Designing a minibinder against an actinomycete single-stranded DNA-binding protein

An arginine projecting from a β-strand was the landmark of this site, offering both a charged tip for pairing and a long stem for packing. It belonged to the target, a single-stranded DNA-binding protein from Actinomycetes.

Target sequence: MSEIVTVSGLVATTPRHLVTQDGLPITSFRMAASHRRFDRTANKWVDGETNWFTVTAFRQLAINSAGSISKGERVLVTGKLRVRDWDNGERAGTSVEVEAEALGHDLTWGTAIFTRTVLVREPDPADDSESEDESEEELVAAK

Starting binder sequence: PRSLSREEAEQILEEFRSMLAAELEELRKEAEKAGKKGKKKKAKAAIEALEEFYEFLNTESFIDMLLSIAQ

In silico complex, binder last:
Amino acid sequence: MSEIVTVSGLVATTPRHLVTQDGLPITSFRMAASHRRFDRTANKWVDGETNWFTVTAFRQLAINSAGSISKGERVLVTGKLRVRDWDNGERAGTSVEVEAEALGHDLTWGTAIFTRTVLVREPDPADDSESEDESEEELVAAK
Amino acid sequence: PRSLSREEAEQILEEFRSMLAAELEELRKEAEKAGKKGKKKKAKAAIEALEEFYEFLNTESFIDMLLSIAQ
Repeated sequence: MSEIVTVSGLVATTPRHLVTQDGLPITSFRMAASHRRFDRTANKWVDGETNWFTVTAFRQLAINSAGSISKGERVLVTGKLRVRDWDNGERAGTSVEVEAEALGHDLTWGTAIFTRTVLVREPDPADDSESEDESEEELVAAK
Repeated sequence: PRSLSREEAEQILEEFRSMLAAELEELRKEAEKAGKKGKKKKAKAAIEALEEFYEFLNTESFIDMLLSIAQ
């Protein structure tokens, strides 16, 4: 069963990145999603329950997220929700996983600098002259 | 595009577990050397979060996700 969800939270573990033998990039980390509730007894807002997610990204998103987010930062994730029971013989539990389709910093908590991913493009092999502003033209053309 | 085999998924899992085990060892060394209570408590919380991740990777759930991905 696959539902699409959007969740936000704190990156609680260092995102771990690897590339498989066949070249598939993978990045995975744990995320803690907390929400606030009003405590009527204390007449103030307090932290409520924390929901834990395992977030896994593949392909280009895996590469970009490994280079962009760190433990302790706050993020938004949208992707396919998976809820699975597990049992390893000593312990059992329920995992809540998100197969990320998009991932970014939650700007409620800070700022970020965006750099566009430059896809491989073929150079012009016949061009014997060099443009000193090629990178600026490349960025404009990519938009 | 082809799906990962079970053997390939298990190898990926082992690589993730190896990376987490190395980080756990470093965090435990840092926690032993921390003199301040605040730093020691923060290190313990990081260790607990990482231990839970390590236990999750010891499950069929992560393997099932990997097996569902087309390359």

That arginine, target R30, faced the second of the binder's three helices. All structures and binding outcomes here were computer predictions, with nothing measured. A script chose replacements in the binder, and each candidate was compared with the reference, the best design up to that point.

1. The first candidate carried E23→L + F56→Y. In helix 1, E23 had formed a salt bridge with target R16 and a hydrogen bond with T14; in helix 2, F56 had rested on target T54, S95 and E97. Predicted binding was far weaker, and the starting design remained the reference. The binder could not be placed reliably, so the lost charge pair and the added hydroxyl were both only suspects.

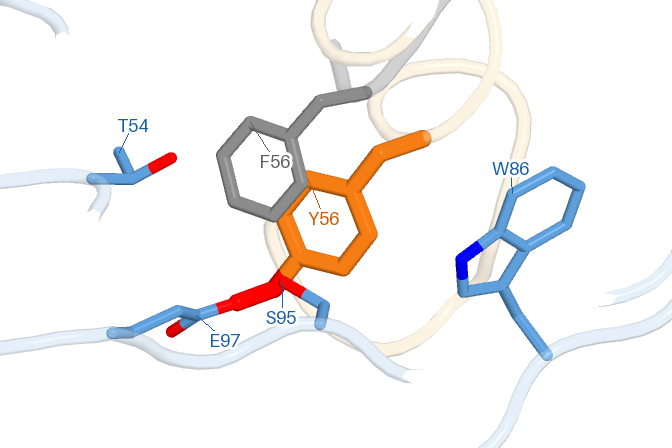
Binder F56→Y, with the old side chain in gray, the new one in orange, and target T54, W86, S95 and E97 in blue. Dashes in these pictures mark polar contacts in a single prediction; the text follows the consensus of the predictions, so the two can differ.

2. F16→T replaced a helix 1 ring that had lain across target R16, L18, I26 and S28. The candidate ranked far lower. No dependable binding geometry emerged, but threonine was probably too small and polar to cover this largely hydrophobic patch.

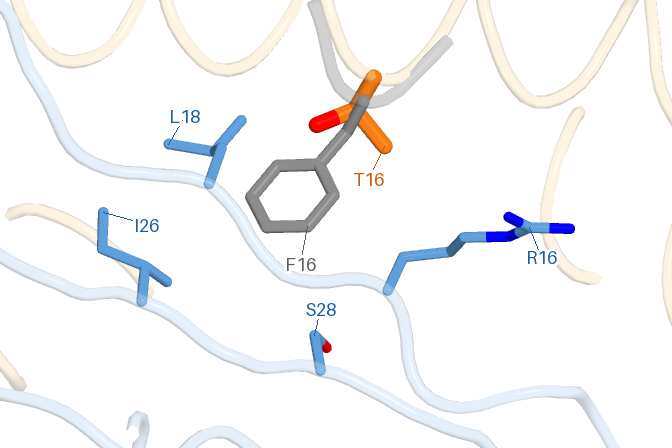
Binder F16→T, superimposed on the earlier design's pose, with target R16, L18, I26 and S28.

3. L57→F changed a helix 2 residue with no consistent target contact. Predicted affinity rose sharply, and this candidate became the reference. The new ring only grazed target S28, while a few contacts disappeared, including the salt bridge from binder E52 to target R30. The contacts did not explain the gain; better packing within the binder was one possibility.

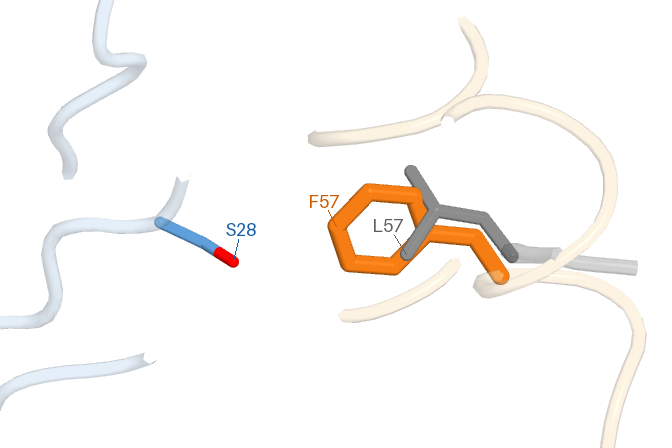
Binder L57→F beside target S28.

4. Next came F53→W + I69→W + Q71→L. F53 in helix 2 had nestled among target T13, S28, F29, R30 and T54, I69 in helix 3 had met target F58, and the terminal Q71 had brushed target L24. The combination was predicted to impair binding severely. It yielded no trustworthy complex, and although crowding by a tryptophan was plausible, no single replacement could be blamed.

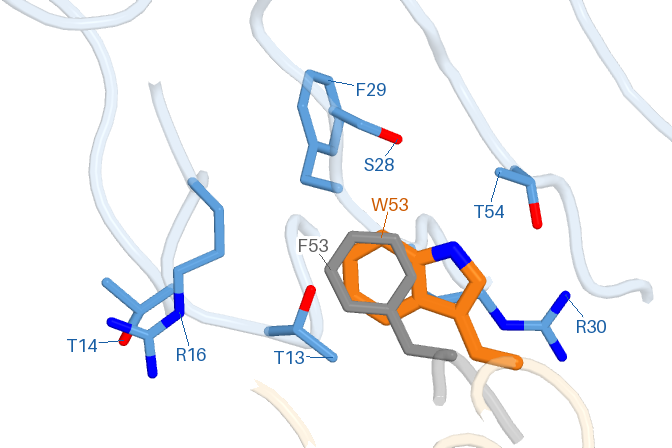
Binder F53→W among target T13, R16, S28, F29, R30 and T54.

5. In A49→I + T59→S + S68→R, only A49 of helix 2 had a regular partner, target W52; loop residue T59 and helix 3 residue S68 had none. The modelled interface improved, and all three replacements entered the reference. I49 reached target R30 as well as W52, R68 paired with target E99 despite the nearby positive K80, and S59 remained without a partner. Binder E52 also regained its bridge to target R30. Added packing and charge pairing may both have contributed.

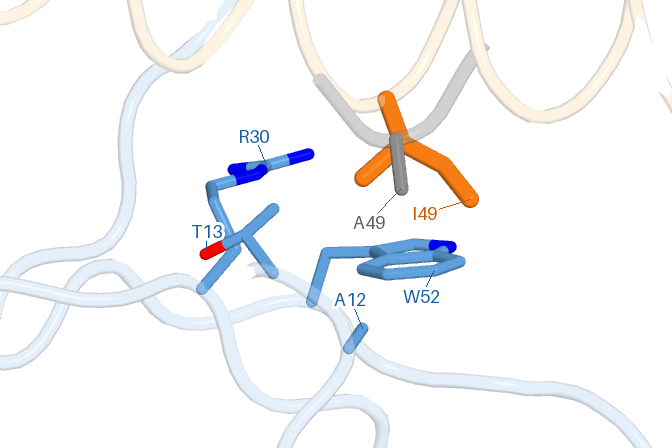
Binder A49→I near target A12, T13, R30 and W52.

6. F16→M + F53→Y + A70→G altered the ring on target R16, L18 and I26, the ring in the target's T13/S28/R30 patch, and a helix 3 alanine without lasting contacts. This candidate ranked far below the reference. M16 no longer reached target I26, while Y53 formed hydrogen bonds to target S28 and the F29 backbone. Binder L50 and F57 lost their target contacts, suggesting that the new bonds could not make up for disturbed packing.

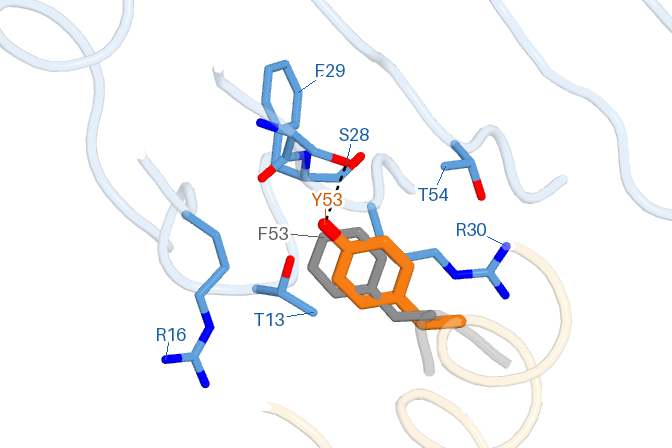
Binder F53→Y with target T13, R16, S28, F29, R30 and T54.

7. F53→S + F56→T exchanged two helix 2 rings, the first on the target's T13/S28/R30 patch and the second on its T54 and E97. Predicted affinity fell steeply. S53 engaged only target R30, and T56 merely skimmed the surface. The short polar side chains probably left too much of the sheet uncovered.

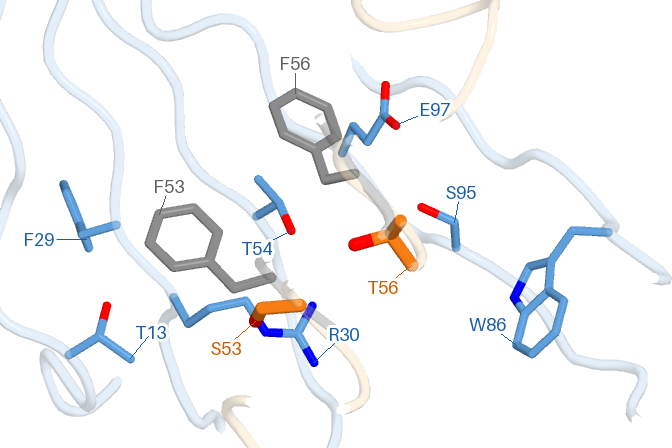
Binder F53→S + F56→T with target T13, F29, R30, T54, W86, S95 and E97.

8. I12→V + F62→W involved a helix 1 residue resting on target T20 and a helix 3 ring lightly touching target I26 and T56. Predicted binding was weaker. Both positions kept their partners, but other contacts were lost, including the hydrogen bond from binder S61 to target E97. The size changes may have shifted the helices.

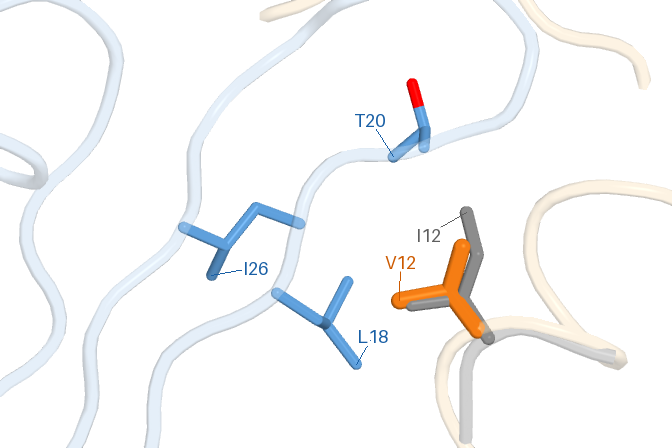
Binder I12→V near target L18, T20 and I26.

9. P1→Q changed the binder's first residue, which had no persistent contact with the target. The ranking was essentially unchanged, and the reference stood. Glutamine found no partner either, as suited a position outside the interface.

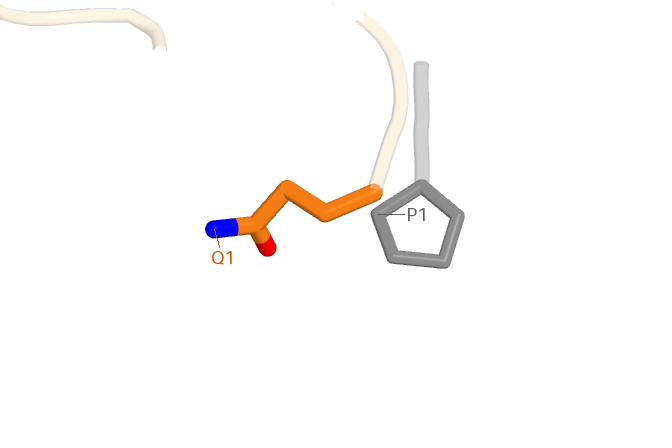
Binder P1→Q, with no target residue near enough to be drawn.

10. Before E52→A + F53→E + R68→K, E52 and R68 had formed salt bridges with target R30 and E99, respectively, and F53 had covered the target's T13/S28/R30 patch. The modelled interface deteriorated greatly. Both bridges vanished, and K68 lay near the like charge of target R82. E53 did pair with target R16, but that apparently could not repay the loss of a ring and two charge pairs.

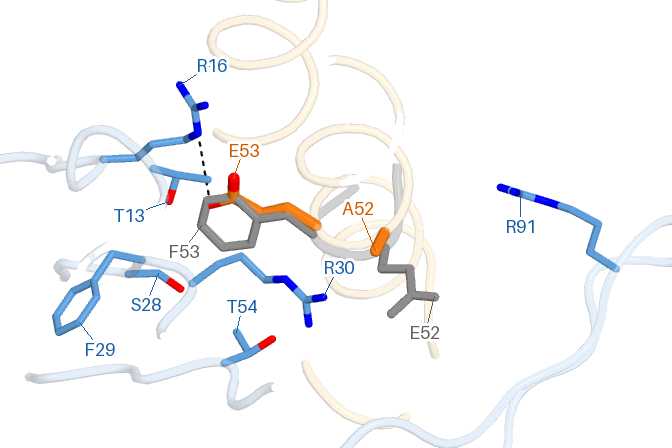
Binder E52→A + F53→E with target T13, R16, S28, R30 and R91.

11. R2→K + F53→Y replaced an arginine near the N-terminus, paired with target D22, and the ring against target S28 and its neighbors. Predicted binding was much weaker. K2 lost the salt bridge, Y53 again hydrogen-bonded to target S28 and F29, and binder F57 again lost touch with target S28. The recurrence suggested a cost to burying the hydroxyl, although tyrosine was never tested alone.

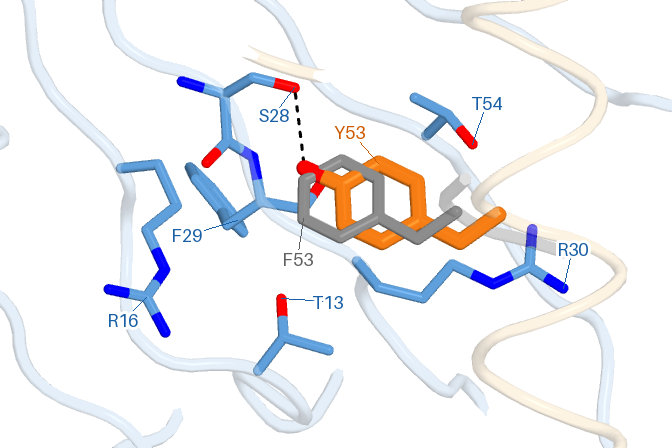
Binder F53→Y facing target T13, R16, S28, F29, R30 and T54.

12. E15→Q removed the charge from a helix 1 side chain lying against target L18. Predicted affinity held about level, and the replacement was not retained. Q15 made the same contact, which seemed to depend on shape more than charge.

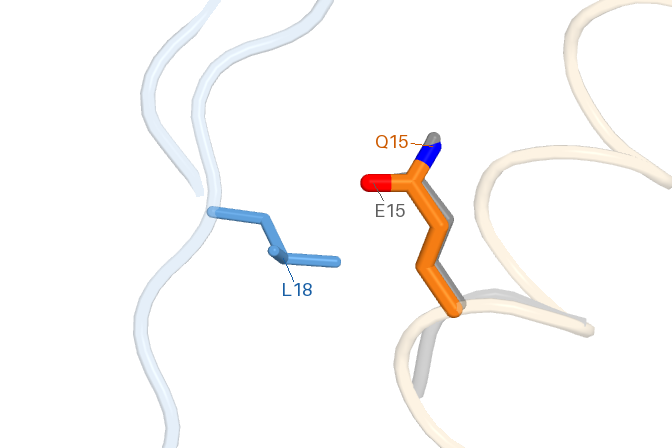
Binder E15→Q beside target L18.

13. E52→D + I69→A shortened two side chains. E52 had paired with target R30, while I69 had contacted target L24, F58 and E99 and made a backbone hydrogen bond to target R59. The candidate ranked higher and became the reference. D52 bridged both target R30 and R91, A69 preserved the F58 and R59 contacts, and binder F62 and L66 settled onto target I26. Either the double charge pair or a closer fit of helix 3 could have accounted for the gain.

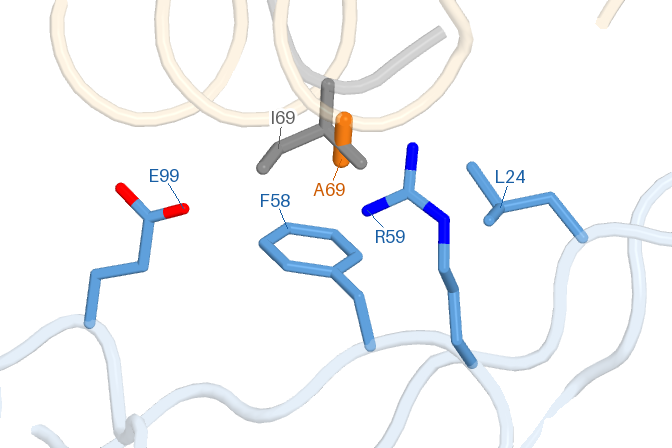
Binder I69→A with target L24, F58, R59 and E99.

14. P1→Q + F53→W revisited the free N-terminus and the ring on the target's T13/S28/R30 patch. Predicted binding was about the same, so the reference was kept. W53 covered most of the same surface, trading target T54 for R16 and hydrogen-bonding to S28. Tryptophan thus appeared tolerable here, which shifted suspicion in candidate 4 toward I69→W or Q71→L, though the surrounding sequence differed.

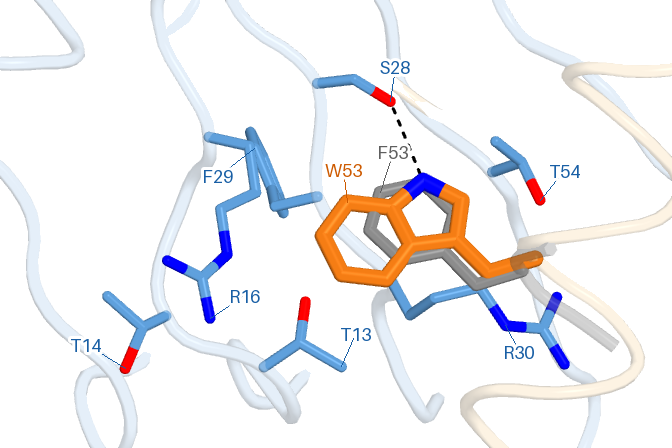
Binder F53→W against target T13, T14, R16, S28, F29, R30 and T54.

15. F56→Y + L66→E changed the ring on target T54 and E97 and a helix 3 leucine on target I26. Predicted affinity dropped sharply, and the binder's placement became uncertain. A carboxylate would be poorly suited to facing isoleucine, but Y56, also present in candidate 1, could equally have been responsible.

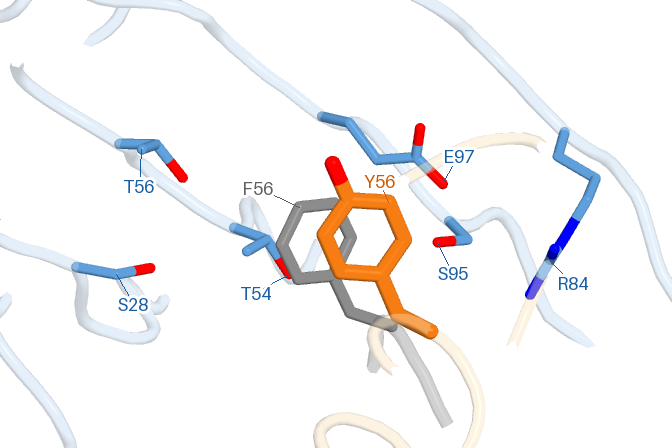
Binder F56→Y near target S28, T54, T56, R84, S95 and E97.

16. D52→G + L66→F replaced the aspartate bridging target R30 and R91 and the leucine against target I26. The pair ranked far lower. F66 spread across target T20, L24 and I26, but both salt bridges at position 52 were gone. Their loss, perhaps with glycine loosening helix 2, may have outweighed the added packing, though the larger ring could also have carried a cost.

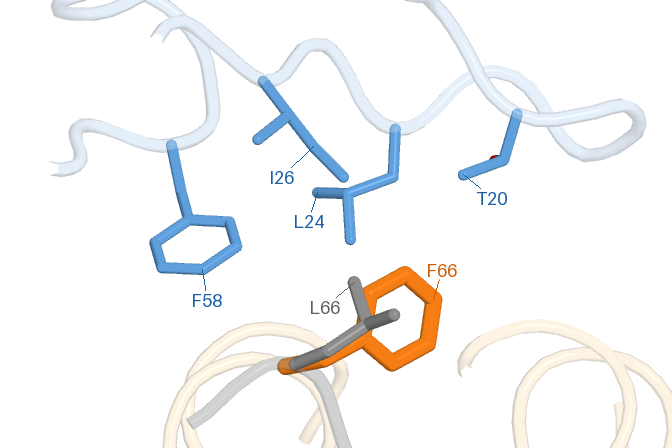
Binder L66→F with target T20, L24, I26 and F58.

17. In E55→D + A70→R, E55 of helix 2 had leaned on target W86 and hydrogen-bonded to N88, while A70 had just reached target L24 and R59. Together they were predicted to impair binding greatly. D55 held no regular contact, and R70 only brushed target D22, L24 and R59. Aspartate was probably too short to span the gap, and the bulky arginine may have unsettled helix 3.

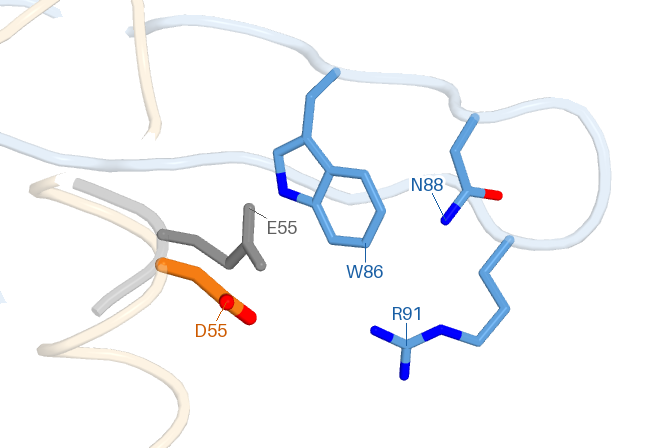
Binder E55→D with target W86, N88 and R91.

The best design was candidate 13, which ranked far above the start and had a confidently modelled interface. It carried A49→I + E52→D + L57→F + T59→S + S68→R + I69→A.

Final binder sequence: PRSLSREEAEQILEEFRSMLAAELEELRKEAEKAGKKGKKKKAKAAIEILEDFYEFFNSESFIDMLLRAAQ

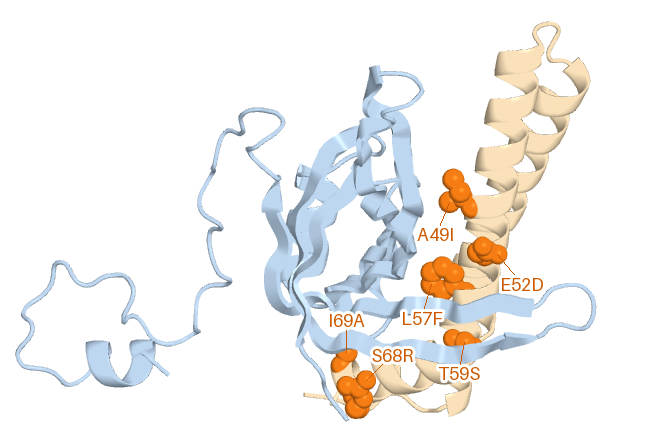
The final complex, with the target in pale blue, the binder in pale orange, and side chains that differ from the start as orange spheres.

Overall, the predictions favored a hydrophobic binder face laid across the target's strands. Its core was phenylalanine at binder positions 16, 53, 56 and 57, facing target L18/I26, T13/S28/R30, T54/E97 and S28, respectively. Single replacements supported F16 and F57 directly, and tryptophan appeared acceptable at 53. The preferred design also had isoleucine at 49 against target W52, leucine at 66 against target I26, and a small alanine at 69 against target F58.

Around that core, the predictions favored polar side chains of suitable reach: aspartate at 52 for target R30 and R91, glutamate at 55 for target W86 and N88, and arginine at 68 for target E99. The choices to avoid, inferred mostly from combined replacements, were small or charged residues in the aromatic core, tyrosine at 53 or 56, a charge at 66, a large ring at 69, and removal of the acids facing target R16 and R30.